# Side-chain changes at the interface between an antibody Fv and a DUF4224 domain from Comamonas

A lysine in a short, glycine-rich loop is the most distinctive feature of this site: both antibody chains reach it, and a helix begins just beyond it. The target is the DUF4224 domain-containing protein from Comamonas, and the binder is an antibody Fv made of a heavy chain (H:) and a light chain (L:). Every structure here is modelled, and every effect on binding is a computed judgement from how a structure prediction model rated the interface; nothing has been measured.

Target sequence: MSTFLTPDEIKELTGIARGKAGKTREMLQAATLRTMKIPFFLNAVGRPIVTRHSIEGQAIQEDSTETWEPAFSHG

Starting design: VH: EVQLVESGGGLVQPGGSLRLSCATSGFTFSDYTMSWVRQPPGKALEWLGFIEREADGGTTEYSASVKGRFSISRDNSQSILYLQMNTLRAEDSATYYCARDDIAISAIAYWGQGTSVTVSS VL: DIVMTQSPSSLAVSAGEKVTMSCKSSQSVYDSKYGINWLAWYQQKPGQSPKLLIYWASDRYSGVPDRFTGSGSGTDFTLTINGVQAEDLAVYYCKQFLDVKTFGGGTKLELK

Co-folded model of the target and the binder:
């Protein structure tokens, strides 16, 4: 399993397959990741790089938070 | 080093035509959306149009002021951007800049030194 | 077309002072799909090609000193230079990129 998401995984995650109206695919993908609050880096050619750990860790944390309910006080 | 070098400017009569070239080096030209921008002497910058890289559709867009008269093209094998200017008018007199976007931000980040075009009888 | 109006057209300040300049668009340049204000600021020194300073209204381009700050949203934008230096003598342009690209008329910064 690679440390970084593949280009196809970035397309799937962001829903952005190509640029339009003079805006590049890479920029639109990065803007979408920023809106999703997913951490990423830009490589030397401007492509967003997302670690698999940050996605898997975030999902684990969000699942735990979403499924955990504070019923422990008197109930 | 990124370089953009415009050429082909000069004196031309109203109604005439001129083709500007922008020779590029220091980057993979086919990966970039490119623009033309002009600046009449002592006046504001005016964006003229862009041509997308092929990966994003390869389309062109133009400002209303030049649409129908100017045409942007590119030769990816030679790494050259072109501006074909037809039906030139006195108000087209300006310095013309070749410009390259930054991929990550889609904003013009690199500019050539410009080439001067004077439309005068 | 989206019209960009800059004010003032020129201003003069002493070195070390704080400078603000305004850019207003005829319609919002905020893109809610991406969370971006499609607004950039450019610096053009005498006899030179323009240089990118700020993109997406508030993000500093690589190598731009911290004294340059972009702010605003929607239709109203400000470029601030905190502690003007002699090398900042230039004309400053805003540019929108929501729909095609449109430059403002520029603000000329003079020292003294």
């Amino acid at each position: 399993m690679s440390t970084f998401l593949t280009p196809d995984e970035i397309k799937e995650l962001t829903g952005i397959a190509r640029g339009k109206a003079g805006k590049t695919r890479e920029m639109l993908q990065a803007a979408t990741l920023r809106t999703m609050k997913i951490p990423f880096f830009l490589n030397a050619v401007g492509r967003p790089i997302v670690t698999r750990h940050s996605i898997e860790g975030q999902a684990i944390q969000e699942d735990s938070t979403e499924t955990w309910e504070p019923a422990f006080s008197h109930g | 080093e990124v370089q953009l070098v415009e050429s082909g400017g000069g004196l031309v009569q109203p109604g005439g035509s001129l083709r500007l070239s922008c020779a590029t080096s220091g980057f993979t030209f086919s990966d970039y959306t490119m623009s033309w921008v002009r600046q009449p002497p002592g006046k504001a910058l005016e964006w003229l149009g862009f041509i997308e890289r092929e990966a994003d559709g390869g389309t062109t867009e133009y400002s209303a002021s030049v649409k129908g008269r100017f045409s942007i093209s590119r030769d990816n094998s030679q790494s050259i951007l072109y501006l074909q200017m037809n039906t030139l008018r006195a108000e087209d007199s300006a310095t013309y800049y070749c410009a390259r976007d930054d991929i990550a931000i889609s904003a013009i980040a690199y500019w050539g030194q410009g080439t001067s075009v004077t439309v005068s009888s | 077309d989206i019209v960009m109006t800059q004010s003032p057209s020129s201003l003069a300040v002493s070195a070390g002072e704080k400078v603000t300049m305004s850019c207003k668009s005829s319609q919002s340049v905020y893109d809610s799909k991406y969370g971006i204000n499609w607004l950039a600021w450019y610096q053009q020194k005498p006899g030179q090609s323009p240089k990118l300073l700020i993109y997406w209204a508030s993000d500093r381009y690589s190598g731009v000193p911290d004294r340059f700050t972009g702010s605003g949203s929607g239709t109203d934008f400000t470029l601030t230079i905190n502690g003007v230096q002699a090398e900042d003598l230039a004309v400053y342009y805003c540019k929108q990129f929501l729909d095609v690209k449109t430059f403002g008329g520029g603000t000329k910064l003079e020292l003294k």

Residues are numbered sequentially along each chain as shown, not by an antibody scheme. Residues without a prefix belong to the target.

## The starting interface

The lysine is Lys23. Around it, the loop from Gly19 to Thr24 meets CDR-H2, where H:Phe50 packs on Ala21 and Gly22, the side chain of H:Glu52 hydrogen-bonds to the backbone of the same two residues, and H:Asp56 does likewise at Gly19. H:Arg53 forms a salt bridge with Glu26. The light chain covers the helix, with L:Tyr34 on Leu28 and Ala31 and L:Trp38 on Lys23 and Met27. This design is the first template; each variant below is compared with the template of its moment.

## The heavy-chain loops and CDR-L2

The first variant combines H:D56N in CDR-H2 with H:I103H in CDR-H3. Predicted binding is sharply reduced, and the template stays as it is. In the template, H:Asp56 hydrogen-bonds to the backbone of Gly19 and packs on Gly19 and Thr24, while H:Ile103 packs on Glu26 and makes a backbone hydrogen bond to Thr24. With both changes, the model no longer places either residue reliably. Losing a negative charge in a loop rich in lysine and arginine may contribute, but the pair cannot be separated.

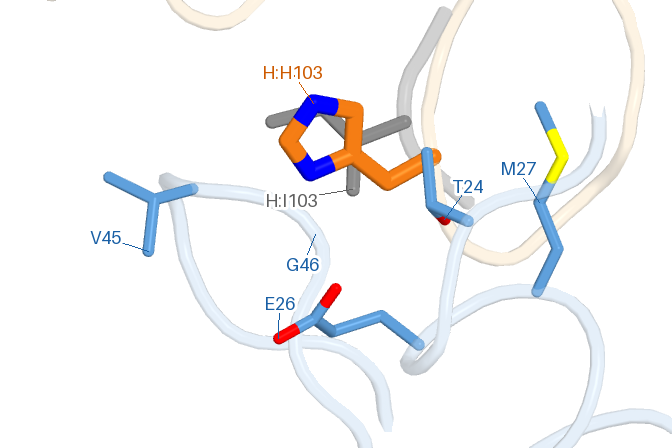
Close-up of H:I103H, with the old side chain in gray, the new one in orange and target residues Thr24, Glu26, Met27, Val45 and Gly46 in blue. Throughout, dashed lines are the polar contacts of just the one model drawn; the discussion ignores those that don't recur across predictions.

The next variant joins H:A104G in CDR-H3 to L:D59T in CDR-L2. Predicted binding is essentially unchanged, and neither change is carried forward. H:Ala104 packs on Leu42 and Gly46, and glycine only grazes them. L:Asp59 forms a salt bridge with Arg34, which threonine, having no charge, cannot replace. Together these contacts appear to count for little in the prediction.

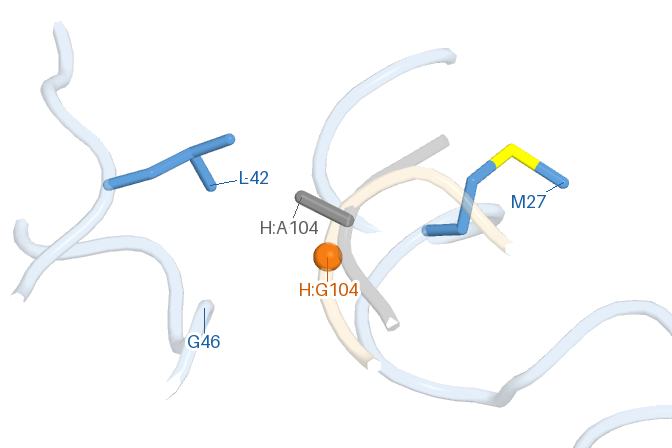
Close-up of H:A104G beside target residues Met27, Leu42 and Gly46.

H:D31N in CDR-H1 and H:D101N in CDR-H3 come together in the following variant. It is predicted to bind better, and both changes enter the template. Neither position explains this directly: residue H:31 has no lasting contact before or after, and H:101 stays at the fringe of Gly22. Elsewhere, the side chain of L:Lys101 gains a hydrogen bond to the backbone of Ala21, though it also brings a positive charge close to Lys23. H:Glu52 stops packing on Gly22, and H:Ala104 leaves Leu42 and Gly46. Such a mixed exchange leaves the cause open.

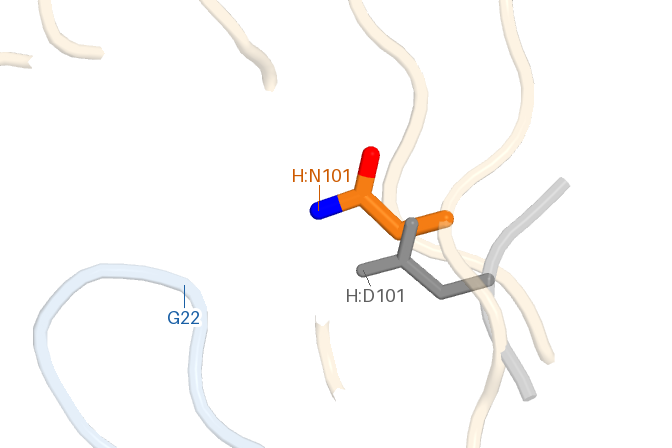
Close-up of H:D101N beside target residue Gly22.

## CDR-L1 against the helix

L:Y34I is a single change in CDR-L1. Predicted binding falls sharply, and the template keeps its tyrosine. L:Tyr34 packs on Leu28 and Ala31, on the face of the helix. Isoleucine is also hydrophobic, yet with it the modelled placement becomes unreliable. The likely inference is that a greasy side chain is not enough here, and that the aromatic ring matters.

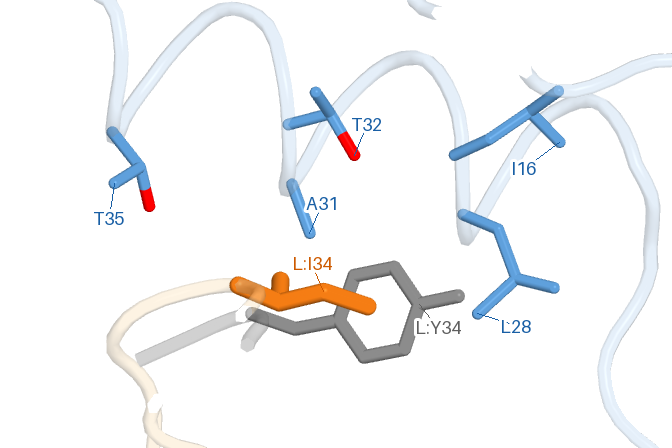
Close-up of L:Y34I beside target residues Ile16, Leu28, Ala31, Thr32 and Thr35.

Two more CDR-L1 changes, L:G35Y and L:W38F, are made together. The variant is predicted to bind far worse, so the template is kept. L:Gly35 only brushes Thr35, whereas L:Trp38 packs on Lys23, Met27 and Leu28; neither replacement has a dependable position in the model. Putting a large tyrosine where there was no side chain at all could cause crowding, but this variant alone does not show which change does the harm.

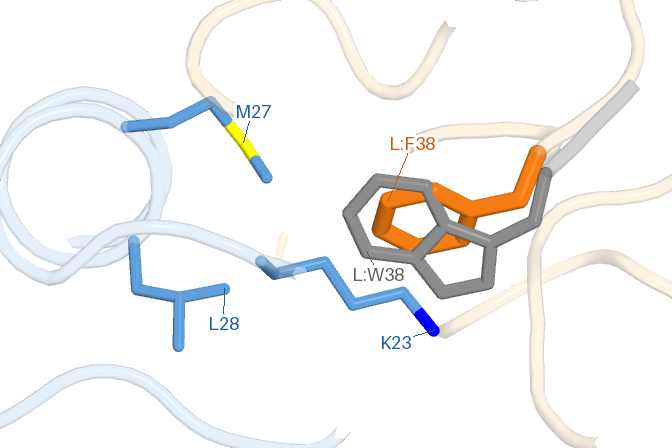
Close-up of L:W38F, laid onto the earlier design's pose, beside target residues Lys23, Met27 and Leu28.

The variant L:Y34W returns to the tyrosine on the helix. Predicted binding is reduced, less severely than with isoleucine, and the change is not kept. Tryptophan preserves the packing on Leu28 and Ala31, but the neighboring L:Trp38 loses its contact with Leu28. An aromatic ring therefore seems necessary but not sufficient; the larger size of tryptophan may disturb its surroundings.

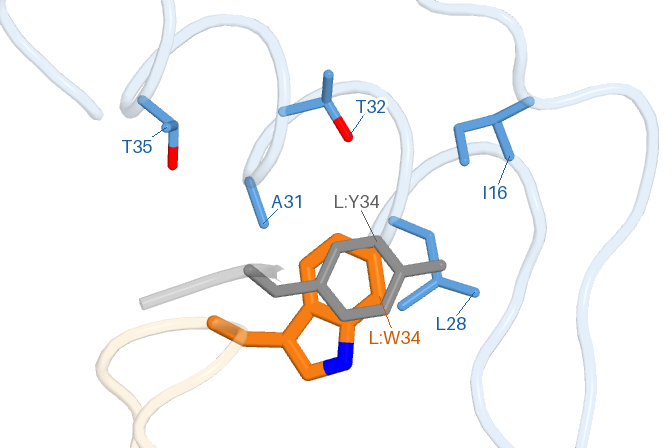
Close-up of L:Y34W beside target residues Ile16, Leu28, Ala31, Thr32 and Thr35.

## CDR-H2, CDR-H3 and CDR-L3 around Lys23

H:D56E and H:S106R alter CDR-H2 and CDR-H3 at once. Together they are predicted to diminish binding strongly, and the template is untouched. In it, the side chain of H:Asp56 hydrogen-bonds to the backbone of Gly19 and Arg25, and that of H:Ser106 to the backbone of Thr24 while also packing on Lys23. The model finds no trustworthy place for either replacement. Glutamate keeps the negative charge, but both new side chains are longer, so lack of room is a reasonable suspicion.

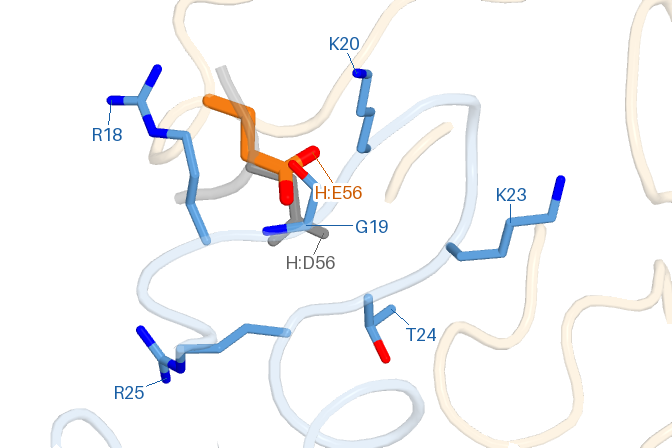
Close-up of H:D56E, laid onto the earlier design's pose, beside target residues Arg18, Gly19, Lys20, Lys23, Thr24 and Arg25.

The variant with H:S106D and L:F97W changes one residue in CDR-H3 and one in CDR-L3. Predicted binding is again much weaker, and neither change is carried forward. H:Ser106 has the contacts just described, and L:Phe97 makes a backbone hydrogen bond to Lys23. Both residues lose their dependable positions. Opposite charge near Lys23 might have been expected to help, so the greater bulk of both side chains is a more plausible problem, though it is not isolated.

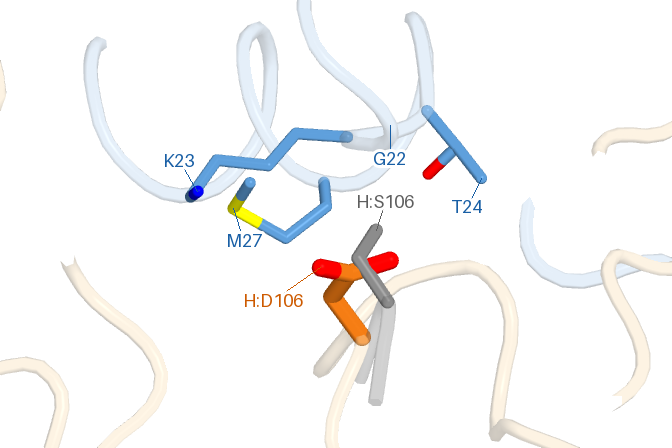
Close-up of H:S106D beside target residues Gly22, Lys23, Thr24 and Met27.

H:I105T is a single change in CDR-H3. Predicted binding is improved, and threonine joins the template. Residue H:105 lies at the margin of Met27, touching it lightly both before and after, and the only other difference is that H:Ile103 no longer packs on Thr24. The contacts do not account for the gain. Threonine is more polar than isoleucine, which may simply suit a position with so little to bury it.

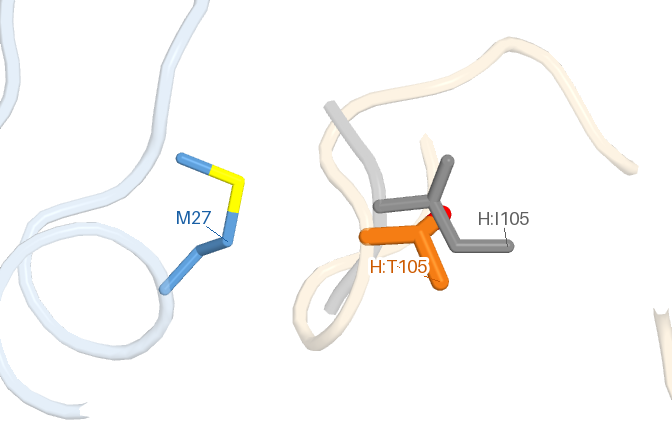
Close-up of H:I105T beside target residue Met27.

H:E52R in CDR-H2 is paired with H:S106N in CDR-H3. This variant is predicted to bind far worse, and the template remains. The side chain of H:Glu52 hydrogen-bonds to the backbone of Ala21 and Gly22, and H:Ser106 holds Thr24 and Lys23 as before; after the changes, neither site is modelled with confidence. Arginine reverses the charge between Lys20 and Lys23, a likely source of repulsion, but asparagine may share the blame.

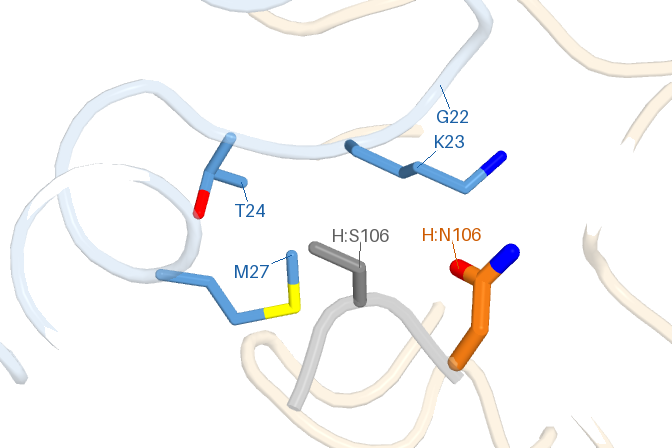
Close-up of H:S106N, laid onto the earlier design's pose, beside target residues Gly22, Lys23, Thr24 and Met27.

## CDR-L2, CDR-L1 and the end of CDR-L3

L:D59P is made alone in CDR-L2. Predicted binding is about the same, and the aspartate stays. In the current template, L:Asp59 no longer has a lasting contact with the target, and proline has none either. With nothing to lose at the interface, a neutral result is unsurprising.

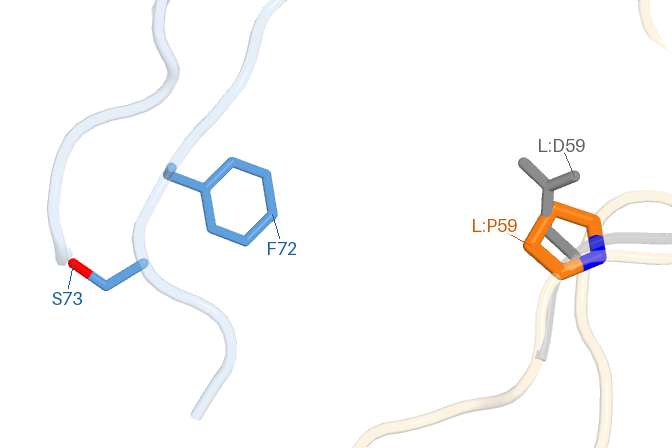
Close-up of L:D59P beside target residues Phe72 and Ser73.

L:W38F reappears, now with L:K101E in CDR-L3. Predicted binding is improved, and both changes enter the template. Phenylalanine keeps the packing on Lys23 and Met27 but gives up Leu28. L:Lys101 loses its hydrogen bond to the backbone of Ala21, and glutamate makes no steady contact in its place. Removing a positive charge from beside Lys23 is a plausible benefit, although the two changes are not tested apart.

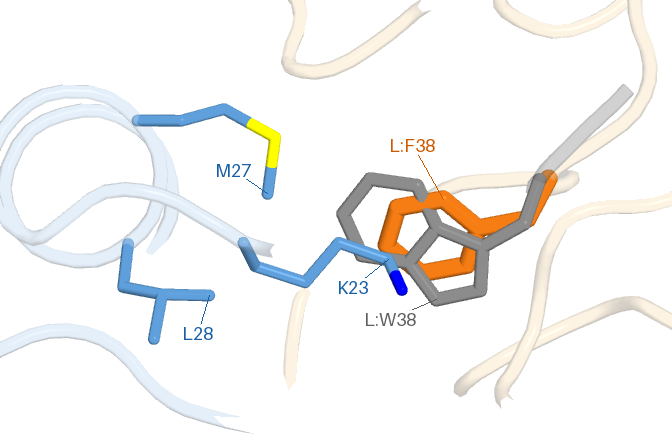
Close-up of L:W38F beside target residues Lys23, Met27 and Leu28.

L:D59L and L:V100G are combined next, in CDR-L2 and CDR-L3. Predicted binding is unchanged within the doubt of the model, and the template is retained. Neither original residue holds the target steadily, and neither replacement does. Both positions appear to lie outside the working interface.

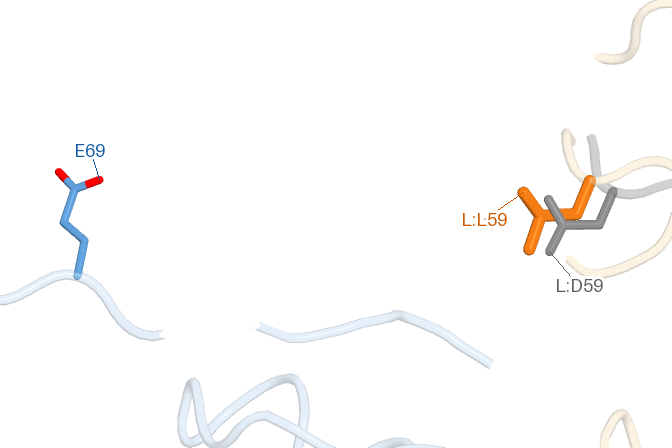
Close-up of L:D59L beside target residue Glu69.

## The middle of CDR-H2, and CDR-L2

H:E52Y tests the CDR-H2 glutamate alone. Predicted binding is greatly reduced, and glutamate is kept. Tyrosine still hydrogen-bonds through its side chain to the backbone of Ala21 and Gly22, and it adds packing on Gly22. H:Ile103 gains packing on Gly46, while H:Phe50 loses Ala21. These contacts do not explain so large a drop; the missing negative charge, close to Lys20 and Lys23, is one possible reason.

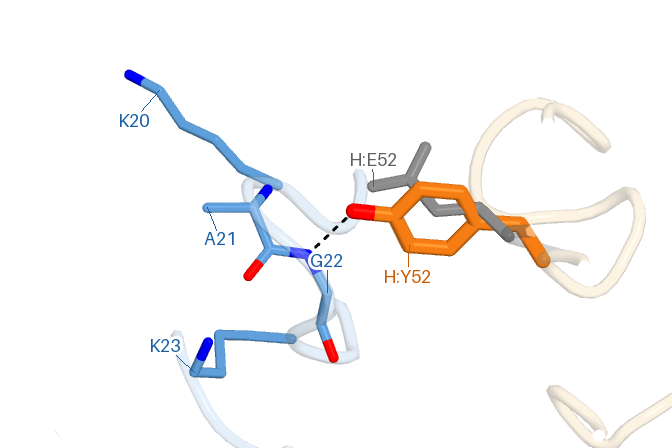
Close-up of H:E52Y beside target residues Lys20, Ala21, Gly22 and Lys23.

L:D59L is made on its own in CDR-L2. Predicted binding is unchanged, and the template keeps aspartate. Neither side chain has a lasting contact with the target, which fits the neutral result.

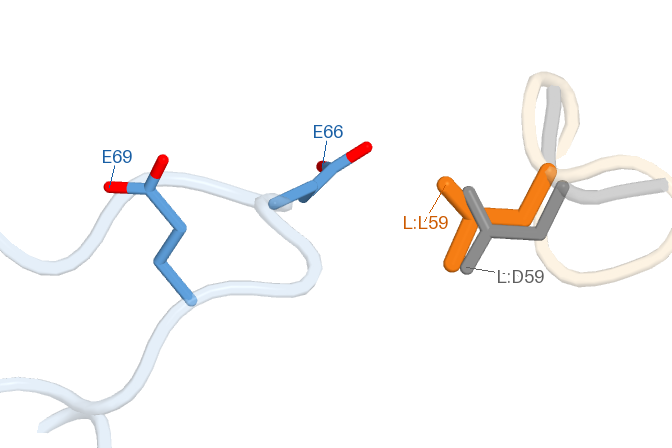
Close-up of L:D59L beside target residues Glu66 and Glu69.

## The resulting complex

The best design overall is the template as it now stands, with H:D31N, H:D101N, H:I105T, L:W38F and L:K101E. It is predicted to bind far better than the starting design, though its modelled interface earns only moderate confidence.

Final design: VH: EVQLVESGGGLVQPGGSLRLSCATSGFTFSNYTMSWVRQPPGKALEWLGFIEREADGGTTEYSASVKGRFSISRDNSQSILYLQMNTLRAEDSATYYCARNDIATSAIAYWGQGTSVTVSS VL: DIVMTQSPSSLAVSAGEKVTMSCKSSQSVYDSKYGINFLAWYQQKPGQSPKLLIYWASDRYSGVPDRFTGSGSGTDFTLTINGVQAEDLAVYYCKQFLDVETFGGGTKLELK

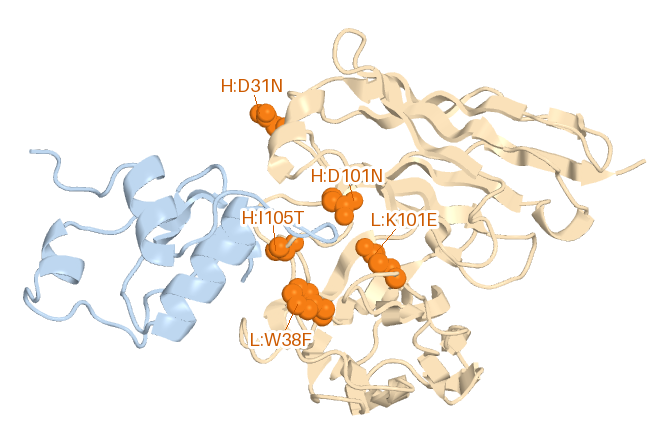
The whole final complex, with the target in pale blue, the binder in pale orange and the side chains that differ from the start as orange spheres.

## What this target wants from a binder

The predictions favor a heavy chain that grips the loop from Gly19 to Thr24 and a light chain that lays aromatic rings on Lys23 and the helix. At H:52 they favor glutamate: tyrosine fails alone even with its hydrogen bonds intact, and arginine fails in company. At H:56 they favor aspartate, since variants with asparagine or glutamate do badly, though always beside a second change. Serine at H:106 looks best kept small, with the same reservation for arginine, aspartate and asparagine.

Tyrosine at L:34 is the clearest light-chain preference, as isoleucine and tryptophan each lower predicted binding alone. L:38 accepts phenylalanine in one pairing but not beside L:G35Y, which casts suspicion on the added tyrosine without proving it. H:Phe50 on Ala21 and Gly22, and H:Arg53 with Glu26, are contacts worth keeping, but they are untested.

Farther out, L:59 tolerates threonine, proline or leucine, so effort there is expected to return little. Threonine at H:105 is favored on its own; asparagine at H:31 and H:101 is favored only as a pair, and glutamate at L:101 only alongside L:Phe38. Above all, the predictions advise against losing the negative charge at H:52, replacing the tyrosine at L:34, or adding bulk where the loop is tightly held.